Substitutions in a minibinder against a MerR family regulator

The target is a MerR family transcriptional regulator from Pseudomonadota.

Target sequence: MKIGELAHLSGLTPSRIRFYERIGLLKTVDRRPNGYRTYPQQAVMILGLITTAQRAGFTLDEIRTLLPPDLEHWTMLY

Starting binder sequence: MNQADLLISLLRMRLEAYPDEIEKARDTTKDAIKQYEGFIKKLEATGDDSPENRQLYEGQKQMKSALEGYLKELEEMLQ

Modelled complex:
Amino acid sequence: MKIGELAHLSGLTPSRIRFYERIGLLKTVDRRPNGYRTYPQQAVMILGLITTAQRAGFTLDEIRTLLPPDLEHWTMLY
Amino acid sequence: MNQADLLISLLRMRLEAYPDEIEKARDTTKDAIKQYEGFIKKLEATGDDSPENRQLYEGQKQMKSALEGYLKELEEMLQ
């Protein structure tokens, strides 16, 4: 999905999503030339988790340390 | 471990480190449930029933259900 749809589904601004990417909390699986990005739908789940942890009082550095290193580890379903 | 189990584990870890924040933990959990209700409603409104959207929908419902169970646990601790 494109960043506009991700922002809508996650309730975040595109600027906030790009901020999470820049600091390494959200990693895109597919990138386009010229900075155009597409996101897996699991990114909605990841953003909901990040924002909930922040509201609970975790710092961004703590969240980065405690969460899986990439989207594939986050998105395995069983 | 799924994302719901991970989220609940993080919330439990926070409360264990800061047990005097139990009222904040309850309020945060209530707000998270409302957030996941919103995610579910937005997904339902898309009308997209692809396998990927169904997985996302089921995942959001699992997140909400886990949060509801944790909220019940917190409310019992506050009684």

All structures and binding effects here are computed rather than measured, so they may be mistaken.

Does L10V+D31N affect binding relative to the starting design, our first parent sequence? Binder L10, in helix 1, rests against target F58 and L66, while D31, in helix 2, grazes target R55.

Prediction: It seems to, and binding weakens greatly. No reliable bound structure emerges. Valine may be too short to reach the hydrophobic pair, though losing a negative charge near target R55 could also matter.

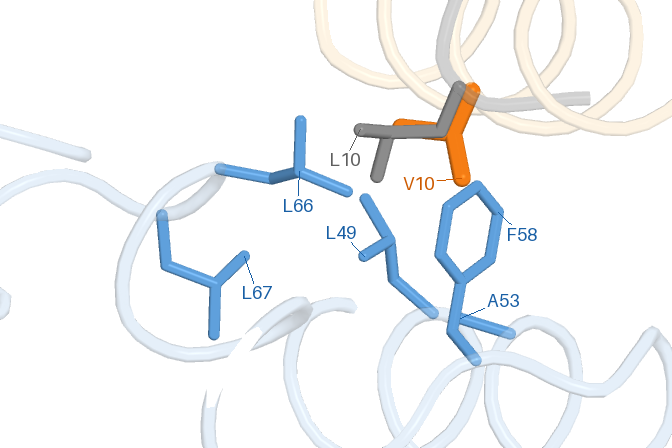
L10V near target L49, A53, F58, L66 and L67, with the old side chain gray, the new one orange and target residues blue. Throughout, dashed lines are the polar contacts of just the one model drawn; only those that persist from model to model count as bonds in the text.

Is binding lost with R14K+Q60N? Binder R14, in helix 1, hydrogen-bonds to the backbone of target A56 and G57 and touches G57 and F58. Binder Q60, in helix 3, meets target M45.

Prediction: No, it is gained, and this variant becomes the parent sequence. K14 lies along target A56, G57 and F58, keeping the G57 bond, and N60 still meets M45. Binder Y36 gains a bond to the target M45 backbone, and binder A32 reaches target T52, while some other contacts lapse. The smaller side chains may let helix 2 settle closer.

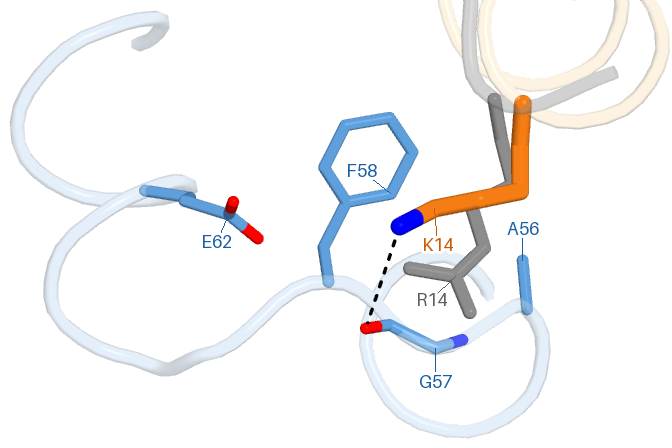
R14K beside target A56, G57, F58 and E62.

Is L10Y+K42R an improvement over the parent sequence? Binder L10 touches target F58 and L66. Binder K42, in helix 2, bonds to the target H8 backbone and leans on L9.

Prediction: No, it is a large step backward. Y10 adds target L49 and backbone hydrogen bonds to L66 and L67, and R42 adds one to target L9, while binder Q3 and M63 lose contacts. The added bonds do not explain the decline; perhaps tyrosine crowds the site.

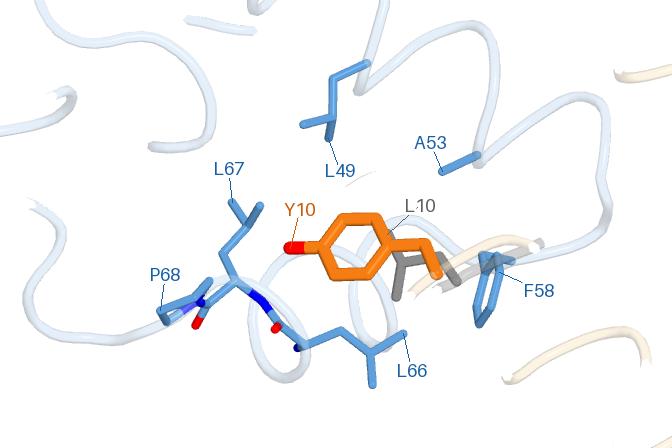
L10Y among target L49, F58, L66 and L67.

Does T28V+F39H give better affinity than the parent sequence has? In binder helix 2, T28 sits against target R55 and A56, and F39 against target S10, V44 and G48.

Prediction: Yes, better affinity, and both substitutions are carried forward. V28 keeps the same partners, while H39 retains target S10 and V44 but leaves G48. Valine may spare the cost of burying a hydroxyl, and histidine may suit the polar serine, but their effects cannot be separated.

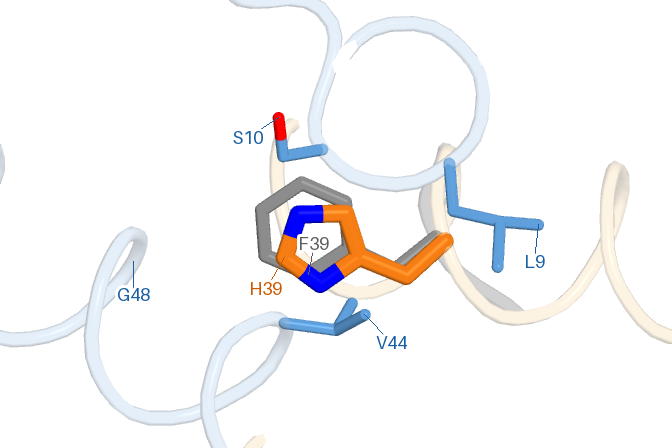
F39H beside target L9, S10, V44 and G48.

If the parent sequence acquires L7I+K14I, which way does binding move? Binder L7, in helix 1, contacts target L49 and T52, and K14 lies along target A56, G57 and F58.

Prediction: Sharply downward, most likely. The binder cannot be placed with confidence. Isoleucine branches close to the backbone, which may fit poorly at either position, and it cannot replace lysine's hydrogen bond.

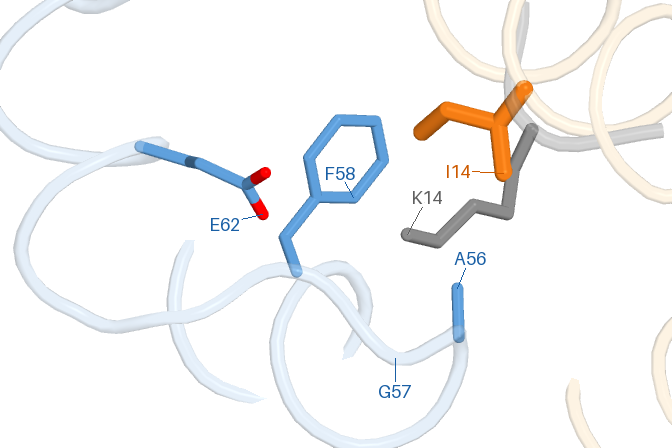
K14I laid onto the parent's pose, near target A56, G57 and F58.

Does Q3L+H39Y change how the binder holds the target? Binder Q3, early in helix 1, touches target I46, and H39 touches target S10 and V44.

Prediction: It doesn't appear to change binding strength, so the parent sequence stays. L3 moves to target L71 and T75, Y39 adds target L9 and G48, and binder K42 loses its packing against target H8. Either the extra contacts are worth little or the two substitutions offset each other.

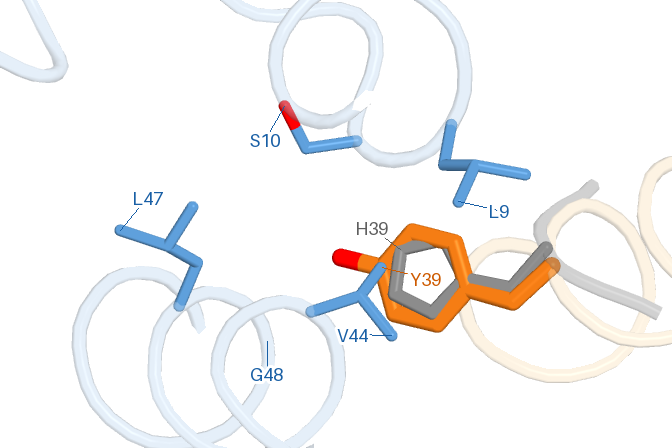
H39Y beside target L9, S10, V44 and G48.

Is binding lost with K14M+A32Q? Binder K14 hydrogen-bonds to the target G57 backbone, and A32, in helix 2, abuts target T52.

Prediction: Yes, binding declines. Q32 still meets target T52, but M14 now contacts target F58 and L66 without the G57 bond. The binder shifts, and its L6 and L7 lose target L49 and T52, respectively. Methionine's preference for hydrophobic surroundings or glutamine's bulk could cause that movement.

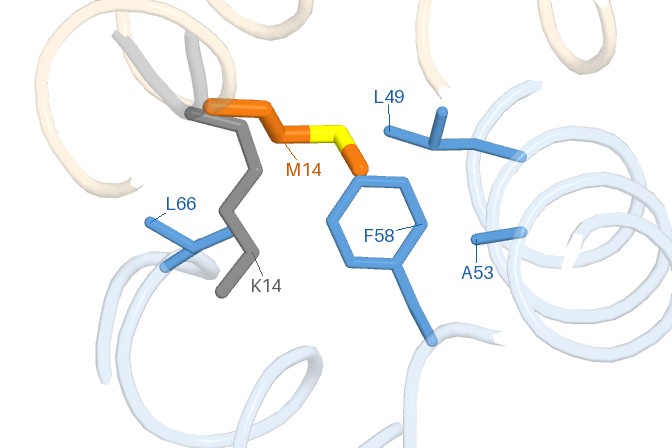
K14M near target L49, A53, F58 and L66, with the old binder laid onto the new pose.

Does L6Q+L10F improve on the parent sequence? In binder helix 1, L6 covers target L49, and L10 covers target F58 and L66.

Prediction: No, it is a major setback. F10 reaches target A53 and I63 as well, but Q6 finds no lasting partner and binder K14 loses target A56. Removing a hydrophobic contact may be costly, and the ring may nudge the helix out of place.

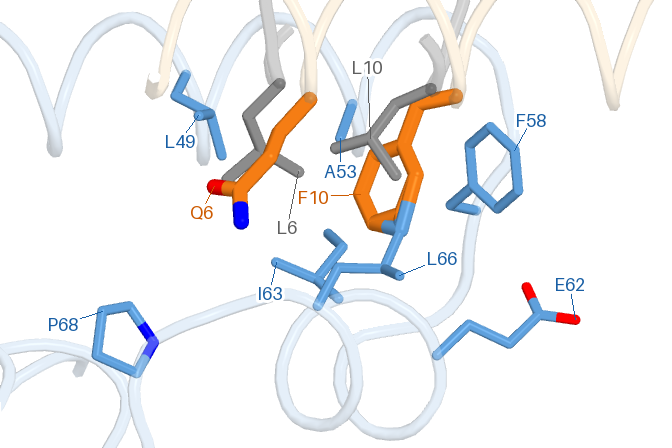
L10F and L6Q near target L49, A53, F58, I63 and L66.

Does L10V+K14F raise affinity above that of the parent sequence? Binder L10 and K14 both touch target F58, with K14 also bonding to target G57.

Prediction: No, affinity is far poorer, with no dependable binding arrangement. Valine at position 10 again accompanies a steep loss, plausibly through lack of reach, while phenylalanine offers no side-chain hydrogen bond.

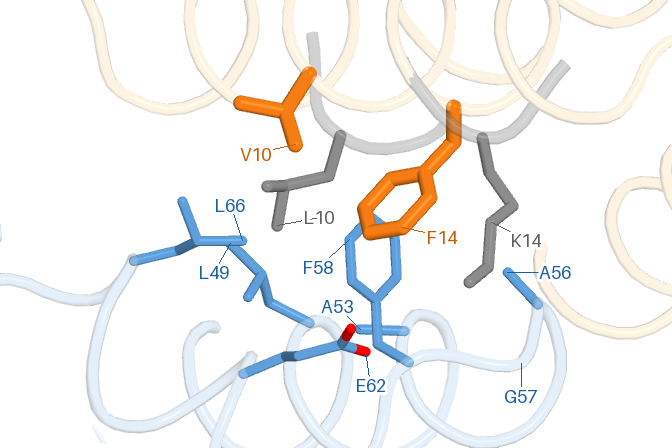
K14F and L10V laid onto the parent's pose, near target G57, F58 and L66.

Suppose the parent sequence takes on K14V+K42R: where does binding go? Both binder lysines bond to target backbone, K14 at G57 and K42 at H8.

Prediction: Far downward, most likely, and the complex is too uncertain to read contacts from. A short, nonpolar valine probably cannot serve the target loop as lysine does, although K42R may contribute.

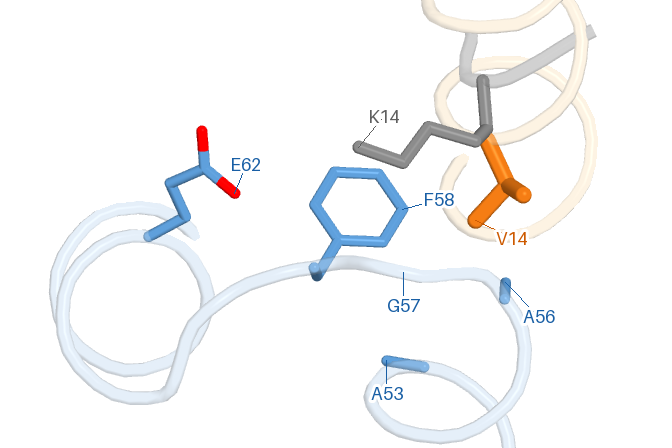
K14V laid onto the parent's pose, near target A56, G57 and F58.

Does V28E+Y36F affect binding? Binder V28 contacts target R55 and A56. Binder Y36, in helix 2, lies against target M45 and G48 and hydrogen-bonds to the backbone of M45 and L49.

Prediction: It seems to, with binding much weakened and no trustworthy placement. Phenylalanine keeps the ring but lacks the bonding hydroxyl. Glutamate might be expected to pair with target R55, but could instead bury a charge against A56. Either change could be responsible.

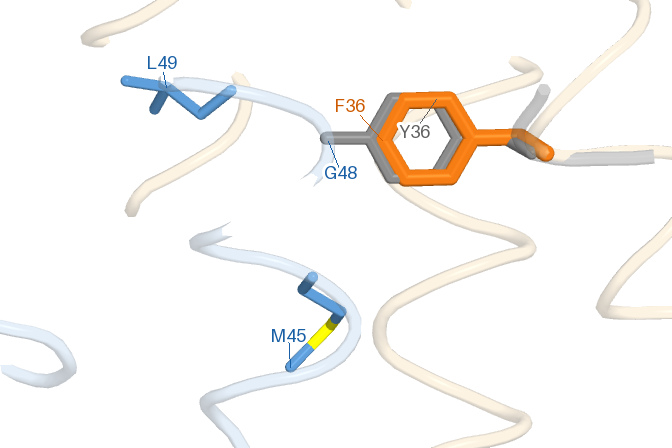
Y36F laid onto the parent's pose, near target M45, G48 and L49.

Is binding lost with Y36I+L43Y? Binder Y36 lies over target G48, bonding to nearby backbone, and L43, farther along helix 2, touches target L9.

Prediction: Yes, binding declines steeply, and no convincing complex forms. Isoleucine has neither the hydroxyl nor the flat ring that may fill the space above glycine. The larger Y43 might also crowd its site.

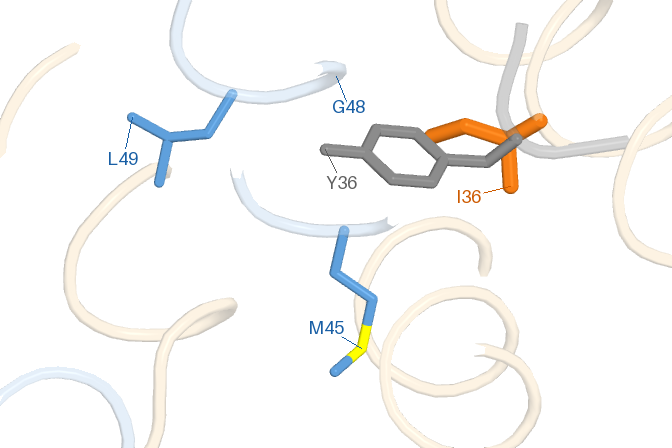
Y36I laid onto the parent's pose, near target M45, G48 and L49.

Is K14R+V28T, which restores two starting residues, an improvement over the parent sequence? Binder K14 spans target A56 to F58, and V28 meets target R55 and A56.

Prediction: No, it is a step backward. R14 regains its bond to the target A56 backbone, T28 keeps valine's partners, and binder Q3 loses target I46. The contacts explain little, but the result agrees with the earlier gains from variants containing K14 and V28.

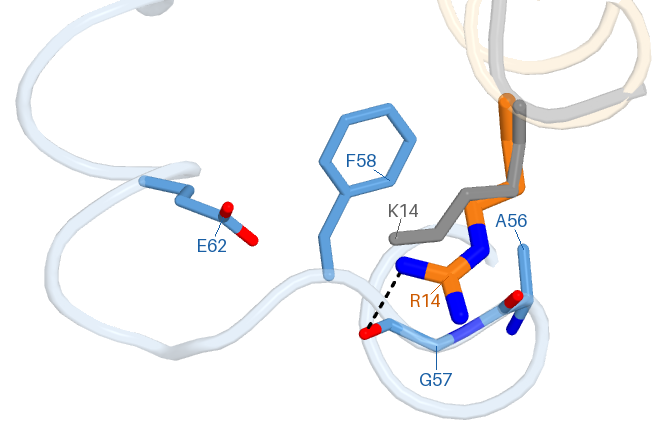
K14R beside target A56, G57, F58 and E62.

Does L10Y+N60Q offer better affinity than the parent sequence? Binder L10 rests on target F58 and L66, and N60 on target M45.

Prediction: No, much poorer affinity, and the binder's position is uncertain. Tyrosine at position 10 has now fared badly with different companions, which suggests that its bulk or hydroxyl is unwelcome.

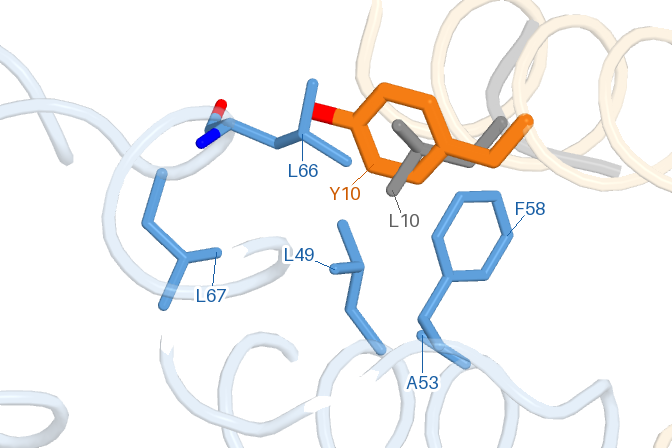
L10Y near target L49, A53, F58, L66 and L67.

Which direction would binding move with L10Y+K14Y? Binder L10 and K14 sit one helical turn apart and share target F58.

Prediction: Steeply downward, most likely, without a credible bound structure. Two aromatic rings may compete for room around target F58, where leucine and lysine can flex to fit.

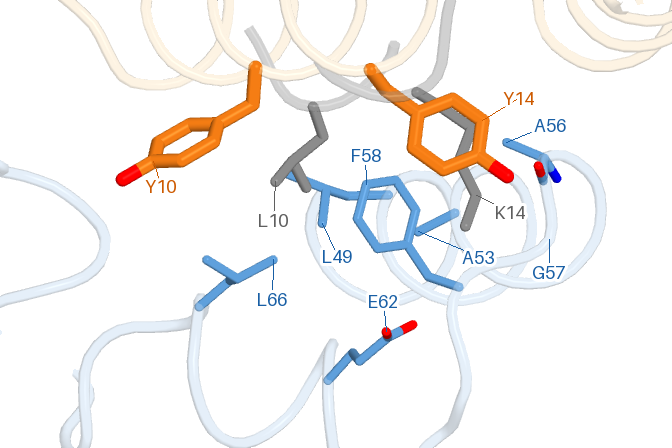
K14Y and L10Y laid onto the parent's pose, near target G57, F58 and L66.

Does Q3L+K42R alter binding? Binder Q3 touches target I46, while K42 touches target H8 and L9 and bonds to the H8 backbone.

Prediction: It seems to, and binding improves, making this the parent sequence. L3 nestles against target M45, I46 and L77, with a backbone-to-backbone hydrogen bond to L77. R42 bonds to the backbone of target H8 and L9, and binder H39 gains a bond to that of target S10. Leucine plausibly suits the hydrophobic patch, and arginine can bridge neighboring carbonyls. Neither brought a gain in earlier pairings, so their companions appear to matter.

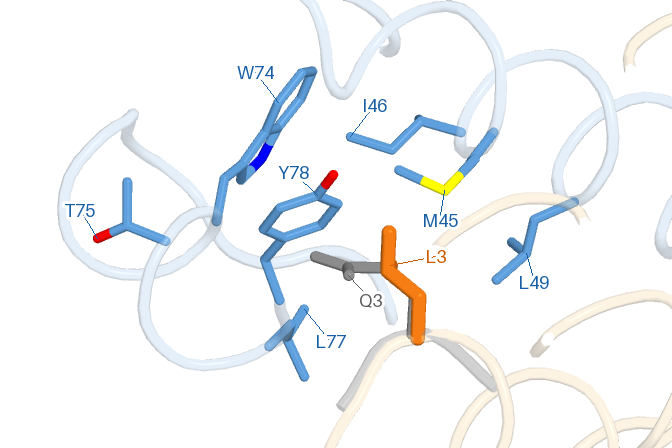
Q3L among target M45, I46, L49, W74 and L77.

Is binding lost with K14R+R42H? Binder K14 bonds to the target backbone at G57, and R42 does so at H8 and L9.

Prediction: Yes, binding declines. R14 adds the target A56 bond, but H42 only touches target L9, and binder L3, Q35 and H39 each lose a hydrogen bond. Histidine may be too short to bridge the backbone, though R14 could share the blame.

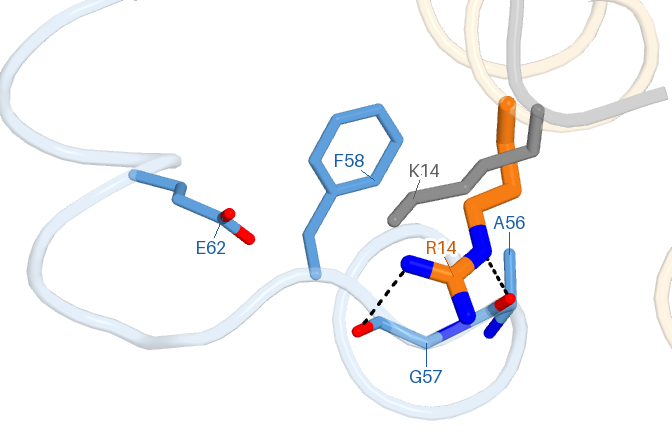
K14R near target A56, G57, F58 and E62.

Is N2Y+L11S an improvement over the parent sequence? Binder N2, in the opening loop, only brushes target L77 and Y78, and L11, in helix 1, skims target T52 and A56.

Prediction: No, it falls behind. Y2 rests on target L77, but S11 makes no persistent contact. Binder K14 loses target A56, and H39 its bond to target S10. Serine favors helices less than leucine does, so the binder's own fold may suffer.

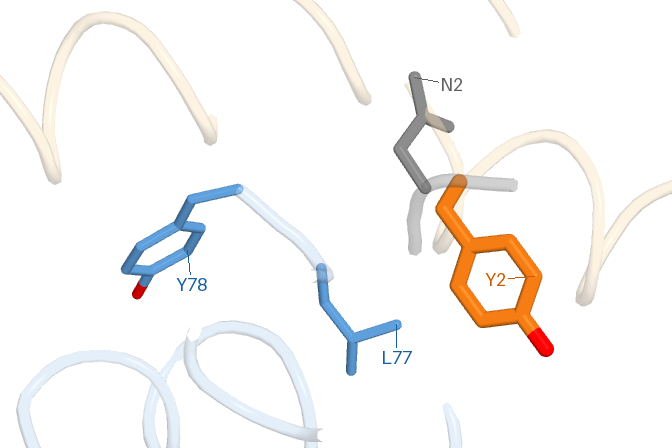
N2Y beside target L77 and Y78.

Does A32V+N60Q give better affinity than the parent sequence has? Binder A32 contacts target T52, and N60 contacts target M45.

Prediction: No, poorer affinity. Both new residues keep those partners, but binder L3 loses target I46 and its L77 bond, and binder K14 loses target A56. The larger side chains may hold the proteins slightly apart.

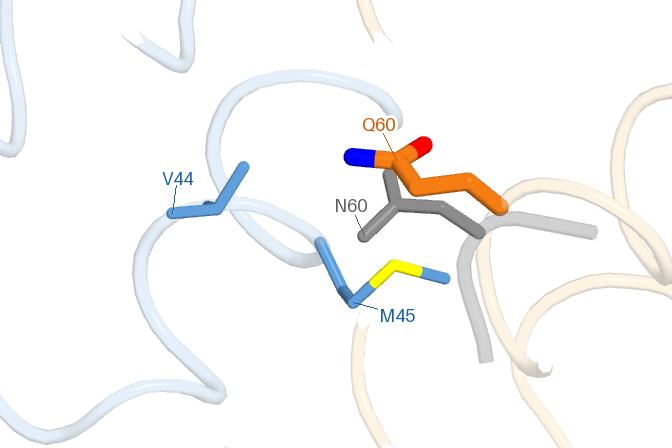
N60Q beside target V44 and M45.

The best design overall carries Q3L+R14K+T28V+F39H+K42R+Q60N. It has a confidently modelled interface and is predicted to bind far better than the start.

Final sequence: MNLADLLISLLRMKLEAYPDEIEKARDVTKDAIKQYEGHIKRLEATGDDSPENRQLYEGNKQMKSALEGYLKELEEMLQ

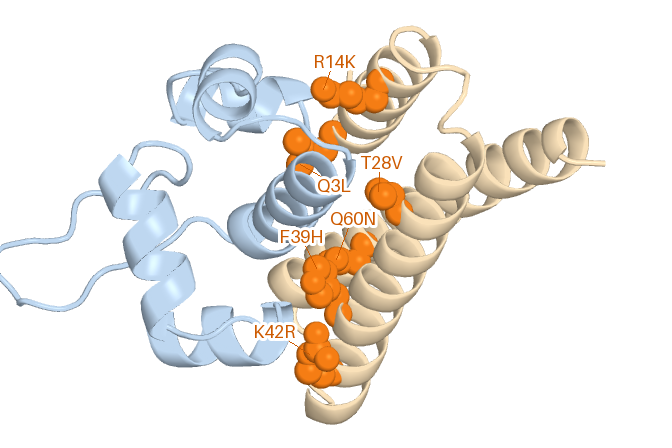
The final complex, with the target pale blue, the binder pale orange and side chains that differ from the start as orange spheres.

The predictions favor a row of leucines on binder helix 1: L3 against target M45, I46 and L77, L6 and L7 against target L49, and L10 against target F58 and L66. Lysine is preferred at binder position 14, where it can lie along the target surface and bond to G57. On helix 2, they favor compact V28 and A32 facing target A56 and T52, with hydrogen bonds to target backbone from Y36, H39 and R42. Binder Q35, never varied, bonds to target T51 and R55, and binder L43 covers target L9. On helix 3, L56, the short N60 and M63 gather around target M45.

The predictions disfavor valine or aromatic rings at binder position 10, hydrophobic residues or arginine at 14, polar replacements for L6 or L11, glutamate at 28, added bulk at 32 or 60, and loss of Y36. Because every variant pairs two substitutions, these preferences remain inferences. Throughout, side chains that seem to fit the available space fare better in the predictions than those that merely add contacts.